Researcher: A phenylalanine on one of the target's helices sits among aromatic side chains from our nanobody. The target is a homeodomain phBC6A51-type domain-containing protein from Peribacillus, or possibly one domain of it.

Target sequence: MGRRGPERQPLTPIQKFAAFRLVYRNGATMQDIADEAEVSRTTLWKWQQREDFAKHYEQEYRNMVQRIRMSGRRRVR

Starting nanobody: QLQLVESGGGLVQAGGSLRLSCTASGSTYVMGWFRQGPGKEREFVASIRWSSGRTYYVDSVKGRFTISRDNAKNTLYLQMNSLKSEDTAVYYCAALELGGPNSLYHWGKGTRVTVSS

Here is the predicted structure of the unmutated complex.
């Protein structure tokens, strides 16, 4: 059996926060989000290159889309 | 599953104030407020890191809105002062649950704020 690559640490809560803010960006710059996450823009960029980060972002993005569709159905009054 | 319950919305004159509350059913890493105005996408308003109390605001509310929390009650607040008509929206509480690798953001049902001229 071939050796697995190094075990990647699970996403931290701050990384999940950054992914969520990227989904609900609403005009924030990368510097704004990096400041909120208390990391450099370079670190935020590195996070975005990780497959697990991208997957988490996609999950939150899909949740956003679903919520917008549900909100649209309830906005009629 | 983490549950979030908002309250405190209502009708207010421009220049007035409201205080929103959101109670969480469990521990969170970060909580925040988002809002969705008529015909618009949901947008970020403010957030607070639960353990440290560090806050962040979108520029359009800085100086007018104050986010805060009460750790003992698992409750998030948004004090909204100097309200403008453009602040009219459904305000949603959002939180990242503290815990496992599959945790995602959770949302409340929202509380309606209407600012009249």

How do they meet?

Modeller: That residue is target Phe20, which touches binder Phe34, Tyr105 and Trp107. The mostly helical site also has nonpolar Pro13, Ile14 and Phe17, and charged residues such as Lys16, Glu38 and Glu60. Every structure and binding outcome we discuss is a computed prediction, with no measurement behind it.

Researcher: Binder Tyr105 rests against target Phe17, Phe20 and Glu60, and its backbone hydrogen-bonds to Glu60 and Arg67. What happens to binding with Tyr105 to Trp?

Modeller: Predicted binding stays about level, so the starting design remains the running best. Trp keeps those contacts except the bond to Arg67, suggesting that a larger ring fits here without adding anything.

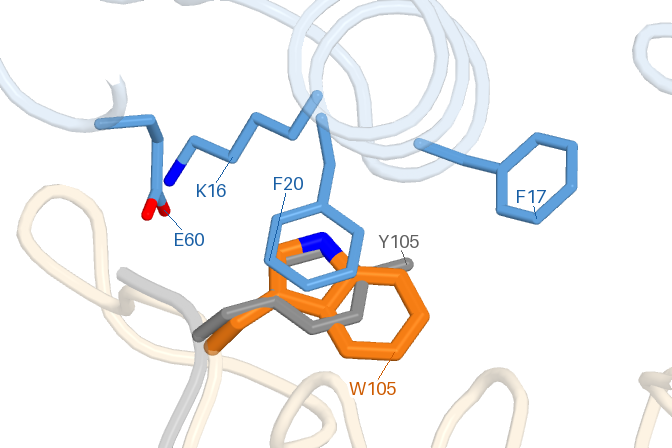
Binder Tyr105 to Trp, with the old side chain gray, the new one orange, and target Lys16, Phe17, Phe20 and Glu60 blue. Throughout, dashed lines are the polar contacts of just the one model drawn; the text counts only contacts that most of the models share.

Researcher: Binder Tyr29 touches target Pro13. Does Tyr29 to Phe disrupt the association?

Modeller: No, association is predicted to improve, and Phe29 joins the running best. The ring now meets target Ile14 as well as Pro13. Removing the hydroxyl probably lets it settle against these nonpolar side chains.

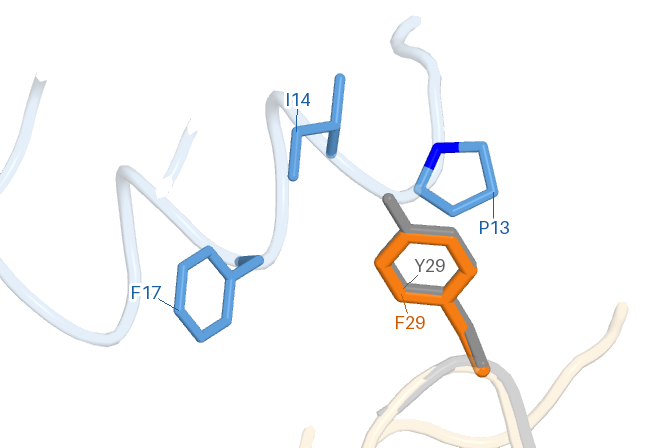
Binder Tyr29 to Phe, beside target Pro13, Ile14 and Phe17.

Researcher: Binder Leu104 lies against target Gln59 and Glu60. Would Leu104 to Gln bind any differently from the running best?

Modeller: Yes, more weakly in the prediction, so Leu stays. The variant cannot be placed reliably, leaving its contacts unknown. A flexible polar amide may cover the carbon portions of those target side chains less well.

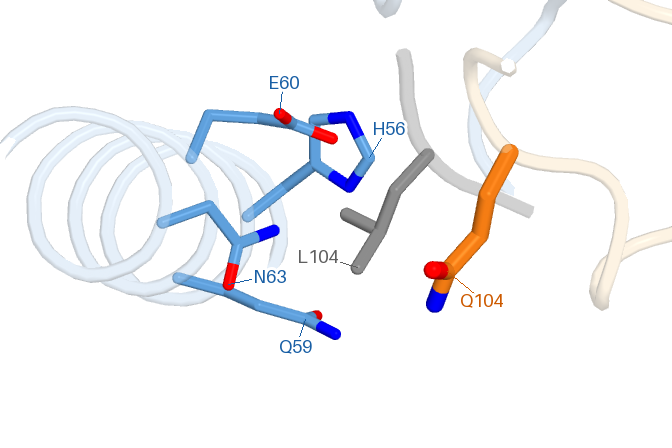
Binder Leu104 to Gln, with target His56, Gln59, Glu60 and Asn63.

Researcher: Binder His106 has no consistent contact with the target. Does His106 to Asp improve binding?

Modeller: No, it is predicted to be roughly neutral and is not kept. Asp finds no lasting partner either, so its negative charge apparently gains nothing from target Arg67.

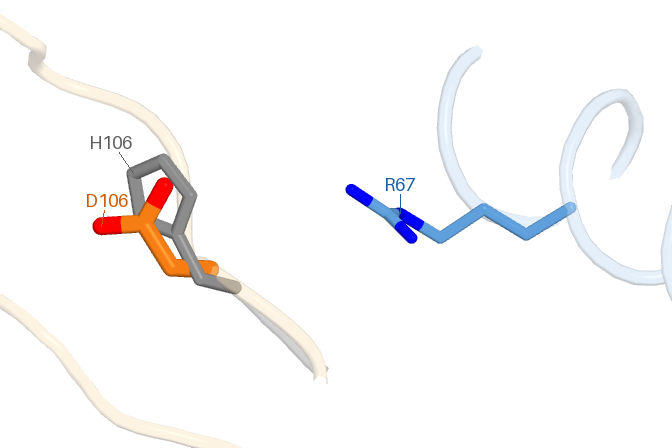
Binder His106 to Asp, shown with target Arg67.

Researcher: Binder Phe29 covers target Pro13 and Ile14. Is Phe29 to Arg likely to be harmful?

Modeller: Yes, predicted binding is far worse, and Phe stays. No dependable bound arrangement emerges. A plausible reason is that this nonpolar patch cannot compensate a charged group for the water it would give up.

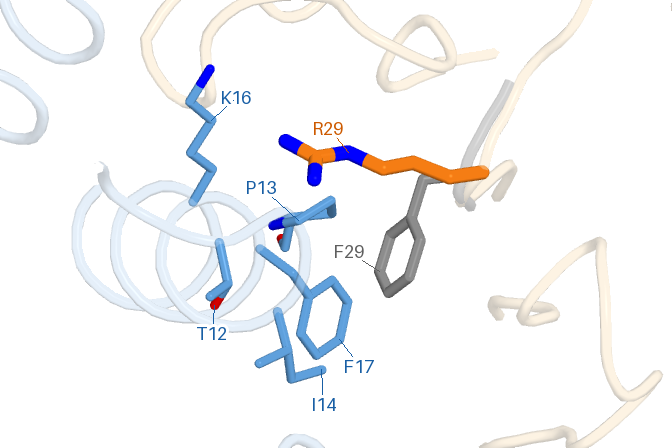
Binder Phe29 to Arg, laid onto the earlier design's pose near target Pro13, Ile14, Lys16 and Phe17.

Researcher: In the running best, binder Tyr56 touches target Glu36 and hydrogen-bonds to Glu38. What happens with Tyr56 to Lys?

Modeller: Binding is expected to deteriorate, so the mutation is dropped. Lysine looks a natural partner for glutamates, but the modelled placement is too uncertain to explain the loss. Opposite charge alone seems insufficient here.

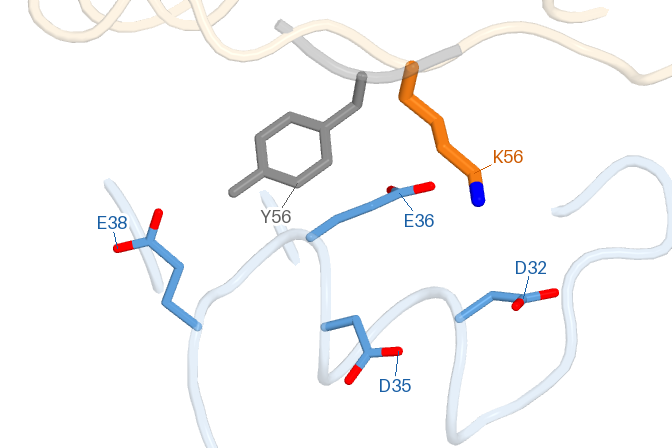
Binder Tyr56 to Lys, with target Asp32, Asp35, Glu36 and Glu38.

Researcher: This round returns to binder Leu104, against target Gln59 and Glu60. Does Leu104 to Tyr disrupt the association?

Modeller: No, predicted association improves greatly, and Tyr104 joins Phe29 in the running best. It keeps both contacts and also reaches target His56. A broad ring probably covers more of this helical surface than either Leu or Gln can.

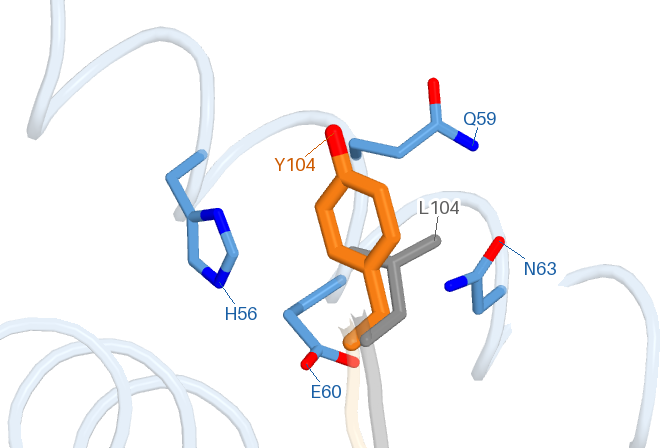
Binder Leu104 to Tyr, with target His56, Gln59, Glu60 and Asn63.

Researcher: With binder Phe29 on target Pro13 and Ile14, would Phe29 to Leu bind any differently?

Modeller: Yes, far more weakly by prediction, so Phe remains. Leu touches Pro13 but misses Ile14. Elsewhere, binder Leu96 leaves target Phe17, and the backbone of binder Gly100 loses its hydrogen bond to target Lys16. Binder Tyr56 and Ala94 gain contacts with target Glu38 and Phe20 respectively, apparently without compensating. The position seems to need the ring's reach as well as its nonpolar character.

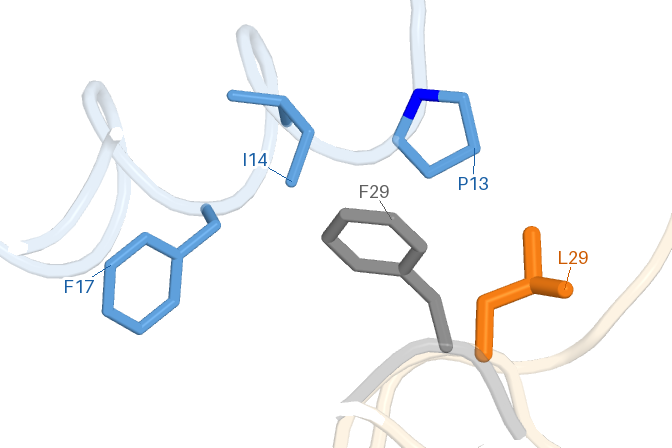
Binder Phe29 to Leu, beside target Pro13, Ile14 and Phe17.

Researcher: Binder Arg49 forms a salt bridge with target Glu38. Does Arg49 to Ile improve binding?

Modeller: No, it makes predicted binding much worse, and Arg is retained. Ile has no stable target contact, and binder Arg42 and Glu43 lose contacts with target Asn26, although binder Tyr56 gains a hydrogen bond to the backbone of target Glu36. Losing the charge pair is the likeliest cause.

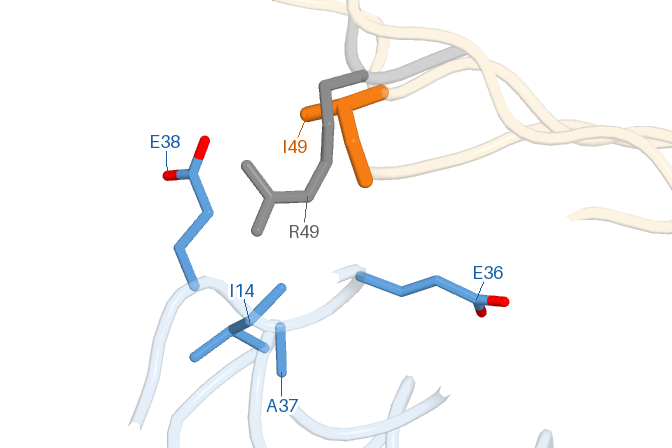
Binder Arg49 to Ile, with target Ile14, Glu36, Ala37 and Glu38.

Researcher: Binder Tyr105 now sits on target Phe17 and Phe20, with its backbone bonded to Glu60. Is Tyr105 to Trp likely to be harmful in this background?

Modeller: Yes, it is predicted to be harmful, and Tyr stays. Trp still touches both rings but loses the Glu60 bond. Binder Leu96 also parts from target Phe17, and binder Gly100 loses its bond to target Lys16. With Phe29 and Tyr104 present, there may be less freedom to accommodate the bulk, so a mutation's earlier neutrality need not carry over.

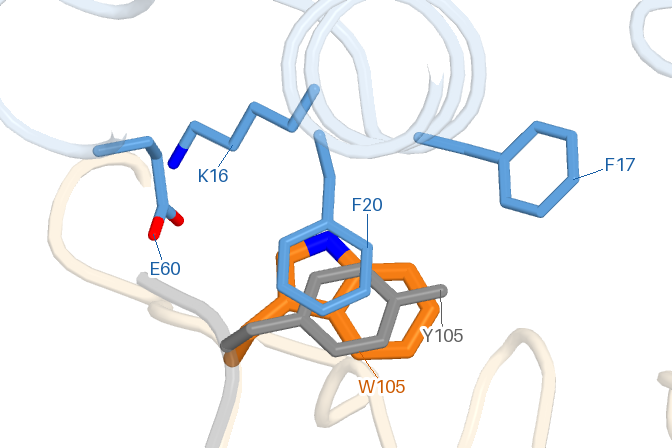
Binder Tyr105 to Trp, with target Lys16, Phe17, Phe20 and Glu60.

Researcher: Binder Ser103 hydrogen-bonds to target Lys16. What happens when the binder carries Ser103 to Leu?

Modeller: Computed binding deteriorates sharply, so Ser stays. The Leu backbone bonds to target His56, but the bonds to Lys16 from both this position and binder Gly100 disappear. A small polar residue may help shape the loop around that lysine.

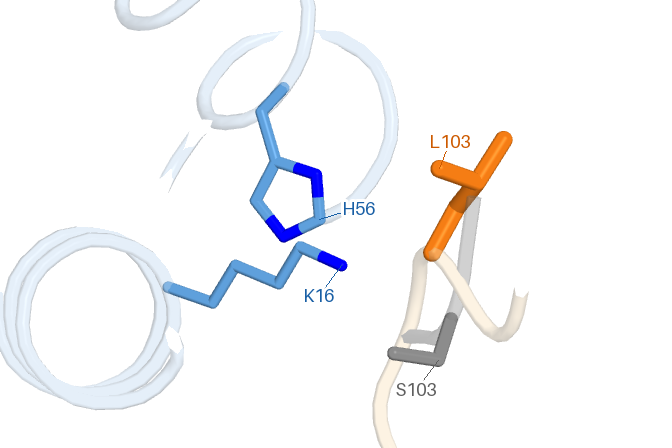
Binder Ser103 to Leu, with target Lys16 and His56.

Researcher: Binder Tyr56 now lies against target Asp35 and Glu36 and bonds to the Asp35 backbone. Does Tyr56 to Met disrupt the association?

Modeller: No, predicted association is essentially unaffected, and the running best keeps Tyr. Met touches target Phe17 and Glu36, while binder Arg54 picks up hydrogen bonds to the backbones of target Asp35 and Glu36. Given the Lys result, uncharged bulk may matter more here than the ring itself.

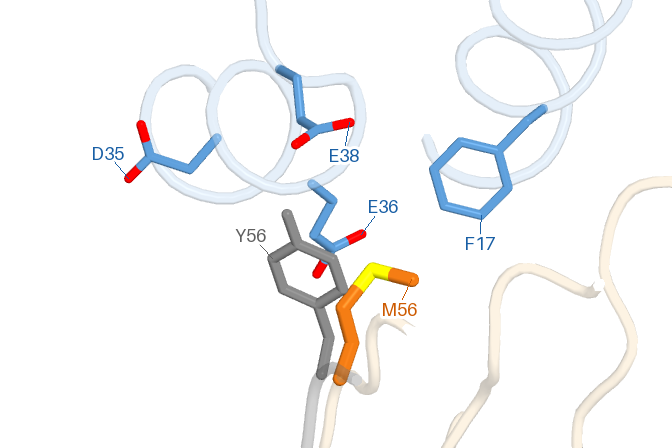
Binder Tyr56 to Met, with target Phe17, Asp35, Glu36 and Glu38.

Researcher: Binder Leu96 nestles among target Pro13, Lys16 and Phe17. Would Leu96 to Tyr bind any differently?

Modeller: Yes, it is expected to bind far more weakly and is set aside. There is no trustworthy pose to inspect, but a long, rigid ring may overcrowd the space Leu occupies.

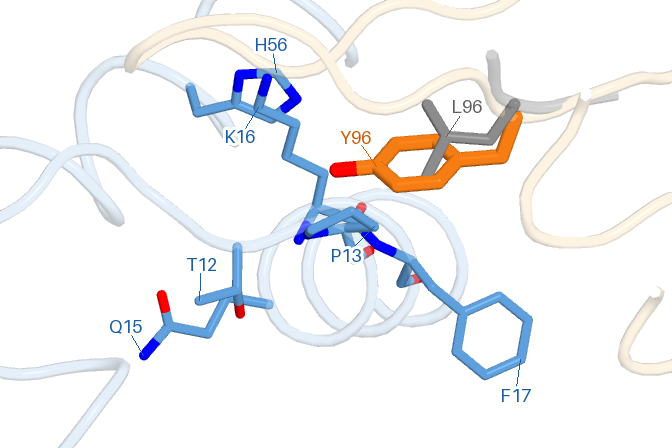
Binder Leu96 to Tyr, laid onto the earlier design's pose with target Pro13, Lys16, Phe17 and His56.

Researcher: Binder Tyr105 still meets target Phe17 and Phe20 and bonds through its backbone to Glu60. Does Tyr105 to Leu improve binding?

Modeller: No, modelled binding gets worse, so Tyr remains. Leu keeps Phe20 and the Glu60 bond but misses Phe17. Binder Leu96 trades target Pro13 for Phe20, binder Trp107 loses Phe20, and binder Tyr56 gains a bond to target Glu38. Spanning both target phenylalanines seems to take an aromatic ring.

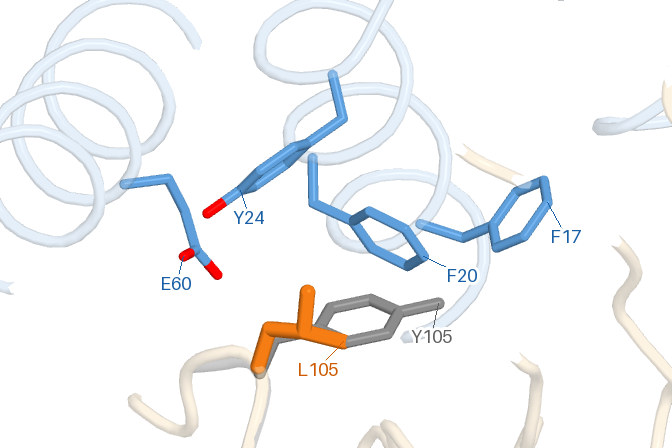
Binder Tyr105 to Leu, with target Phe17, Phe20, Tyr24 and Glu60.

Researcher: Binder Phe29 still contacts target Pro13 and Ile14. Is Phe29 to Arg likely to be harmful now that the binder has Tyr104?

Modeller: Yes, the predicted loss is again large, and Phe stays. The variant has no reliable placement. Better packing elsewhere apparently cannot offset a charge at this nonpolar patch.

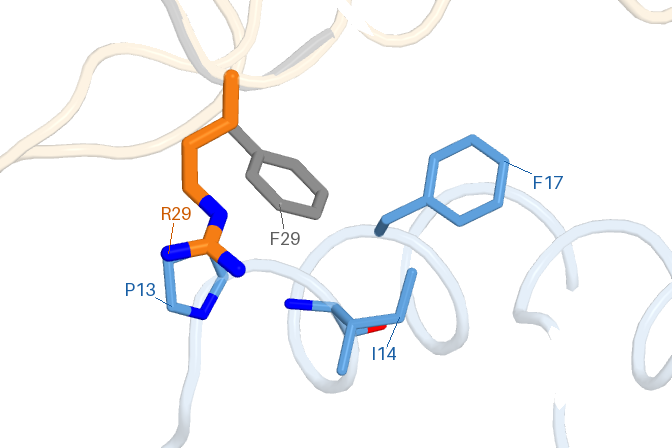
Binder Phe29 to Arg, laid onto the earlier design's pose beside target Pro13, Ile14 and Phe17.

Researcher: Take binder Leu96 again, against target Pro13, Lys16 and Phe17. What happens with Leu96 to Ala?

Modeller: Predicted binding falls steeply, so Leu is kept. The structure is too uncertain to read contacts from, but Ala probably leaves a gap. Together with the Tyr result, that suggests a space suited to a medium-sized nonpolar side chain.

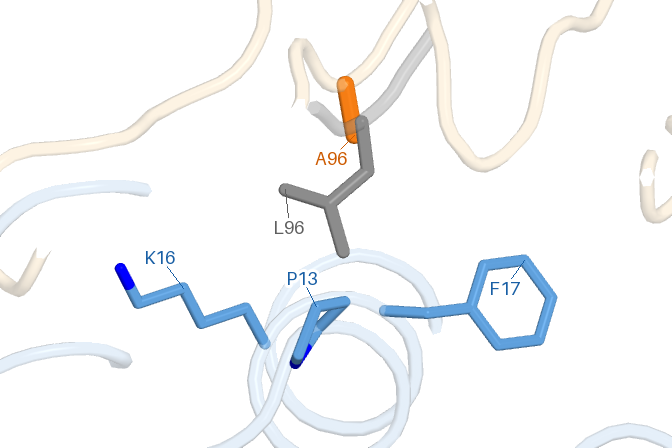
Binder Leu96 to Ala, with target Pro13, Lys16 and Phe17.

Researcher: Binder Tyr105 has its ring on target Phe17 and Phe20 and its backbone bonded to Glu60. Does Tyr105 to Phe disrupt the association?

Modeller: No, association is predicted to strengthen, and Phe105 enters the running best. It makes the same contacts, while binder Leu96 loses target Phe17, so the contacts do not explain the gain. Possibly the hydroxyl is costly to bury.

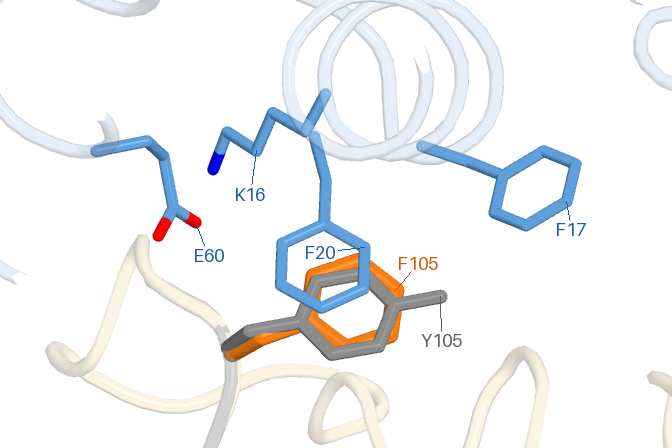
Binder Tyr105 to Phe, with target Lys16, Phe17, Phe20 and Glu60.

Researcher: Which design comes out best overall?

Modeller: The one combining Tyr29 to Phe, Leu104 to Tyr and Tyr105 to Phe. It is predicted to bind far better than the start, with a confidently modelled interface.

Final sequence: QLQLVESGGGLVQAGGSLRLSCTASGSTFVMGWFRQGPGKEREFVASIRWSSGRTYYVDSVKGRFTISRDNAKNTLYLQMNSLKSEDTAVYYCAALELGGPNSYFHWGKGTRVTVSS

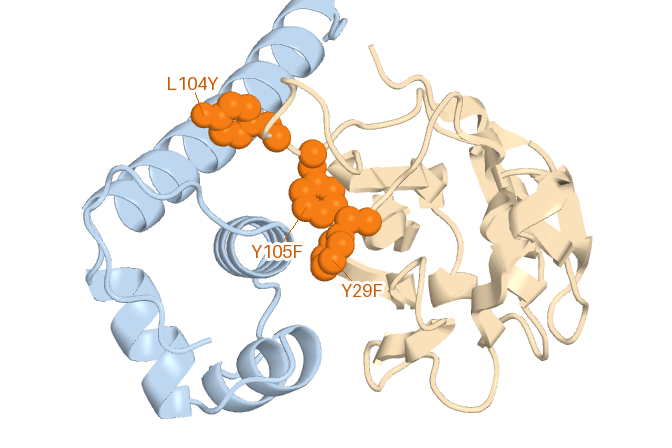
The whole final complex, with the target pale blue, the binder pale orange, and binder Phe29, Tyr104 and Phe105 as orange spheres.

Researcher: What does this target want from a binder?

Modeller: The predictions favor aromatic rings matched to each patch: Phe at binder position 29 for target Pro13 and Ile14, Tyr at 104 for target His56, Gln59 and Glu60, and Phe at 105 across target Phe17 and Phe20. Binder Phe34 and Trp107 also cover target Phe20 and Tyr24, though no round tests them.

In the binder, the predictions also favor keeping medium-sized, nonpolar Leu96, positive Arg49 opposite target Glu38, and small, polar Ser103, although its bond to target Lys16 is not evident in the final model. Binder position 56 accepts Tyr or Met, and 106 accepts His or Asp.

They argue against Arg or Leu at 29, a much larger or smaller residue at 96, breaking the salt bridge at 49, and Leu at 103, all of which bring large predicted losses. Lys at 56, Gln at 104, and Leu at 105 are also best avoided, as is Trp at 105 once Phe29 and Tyr104 are in place.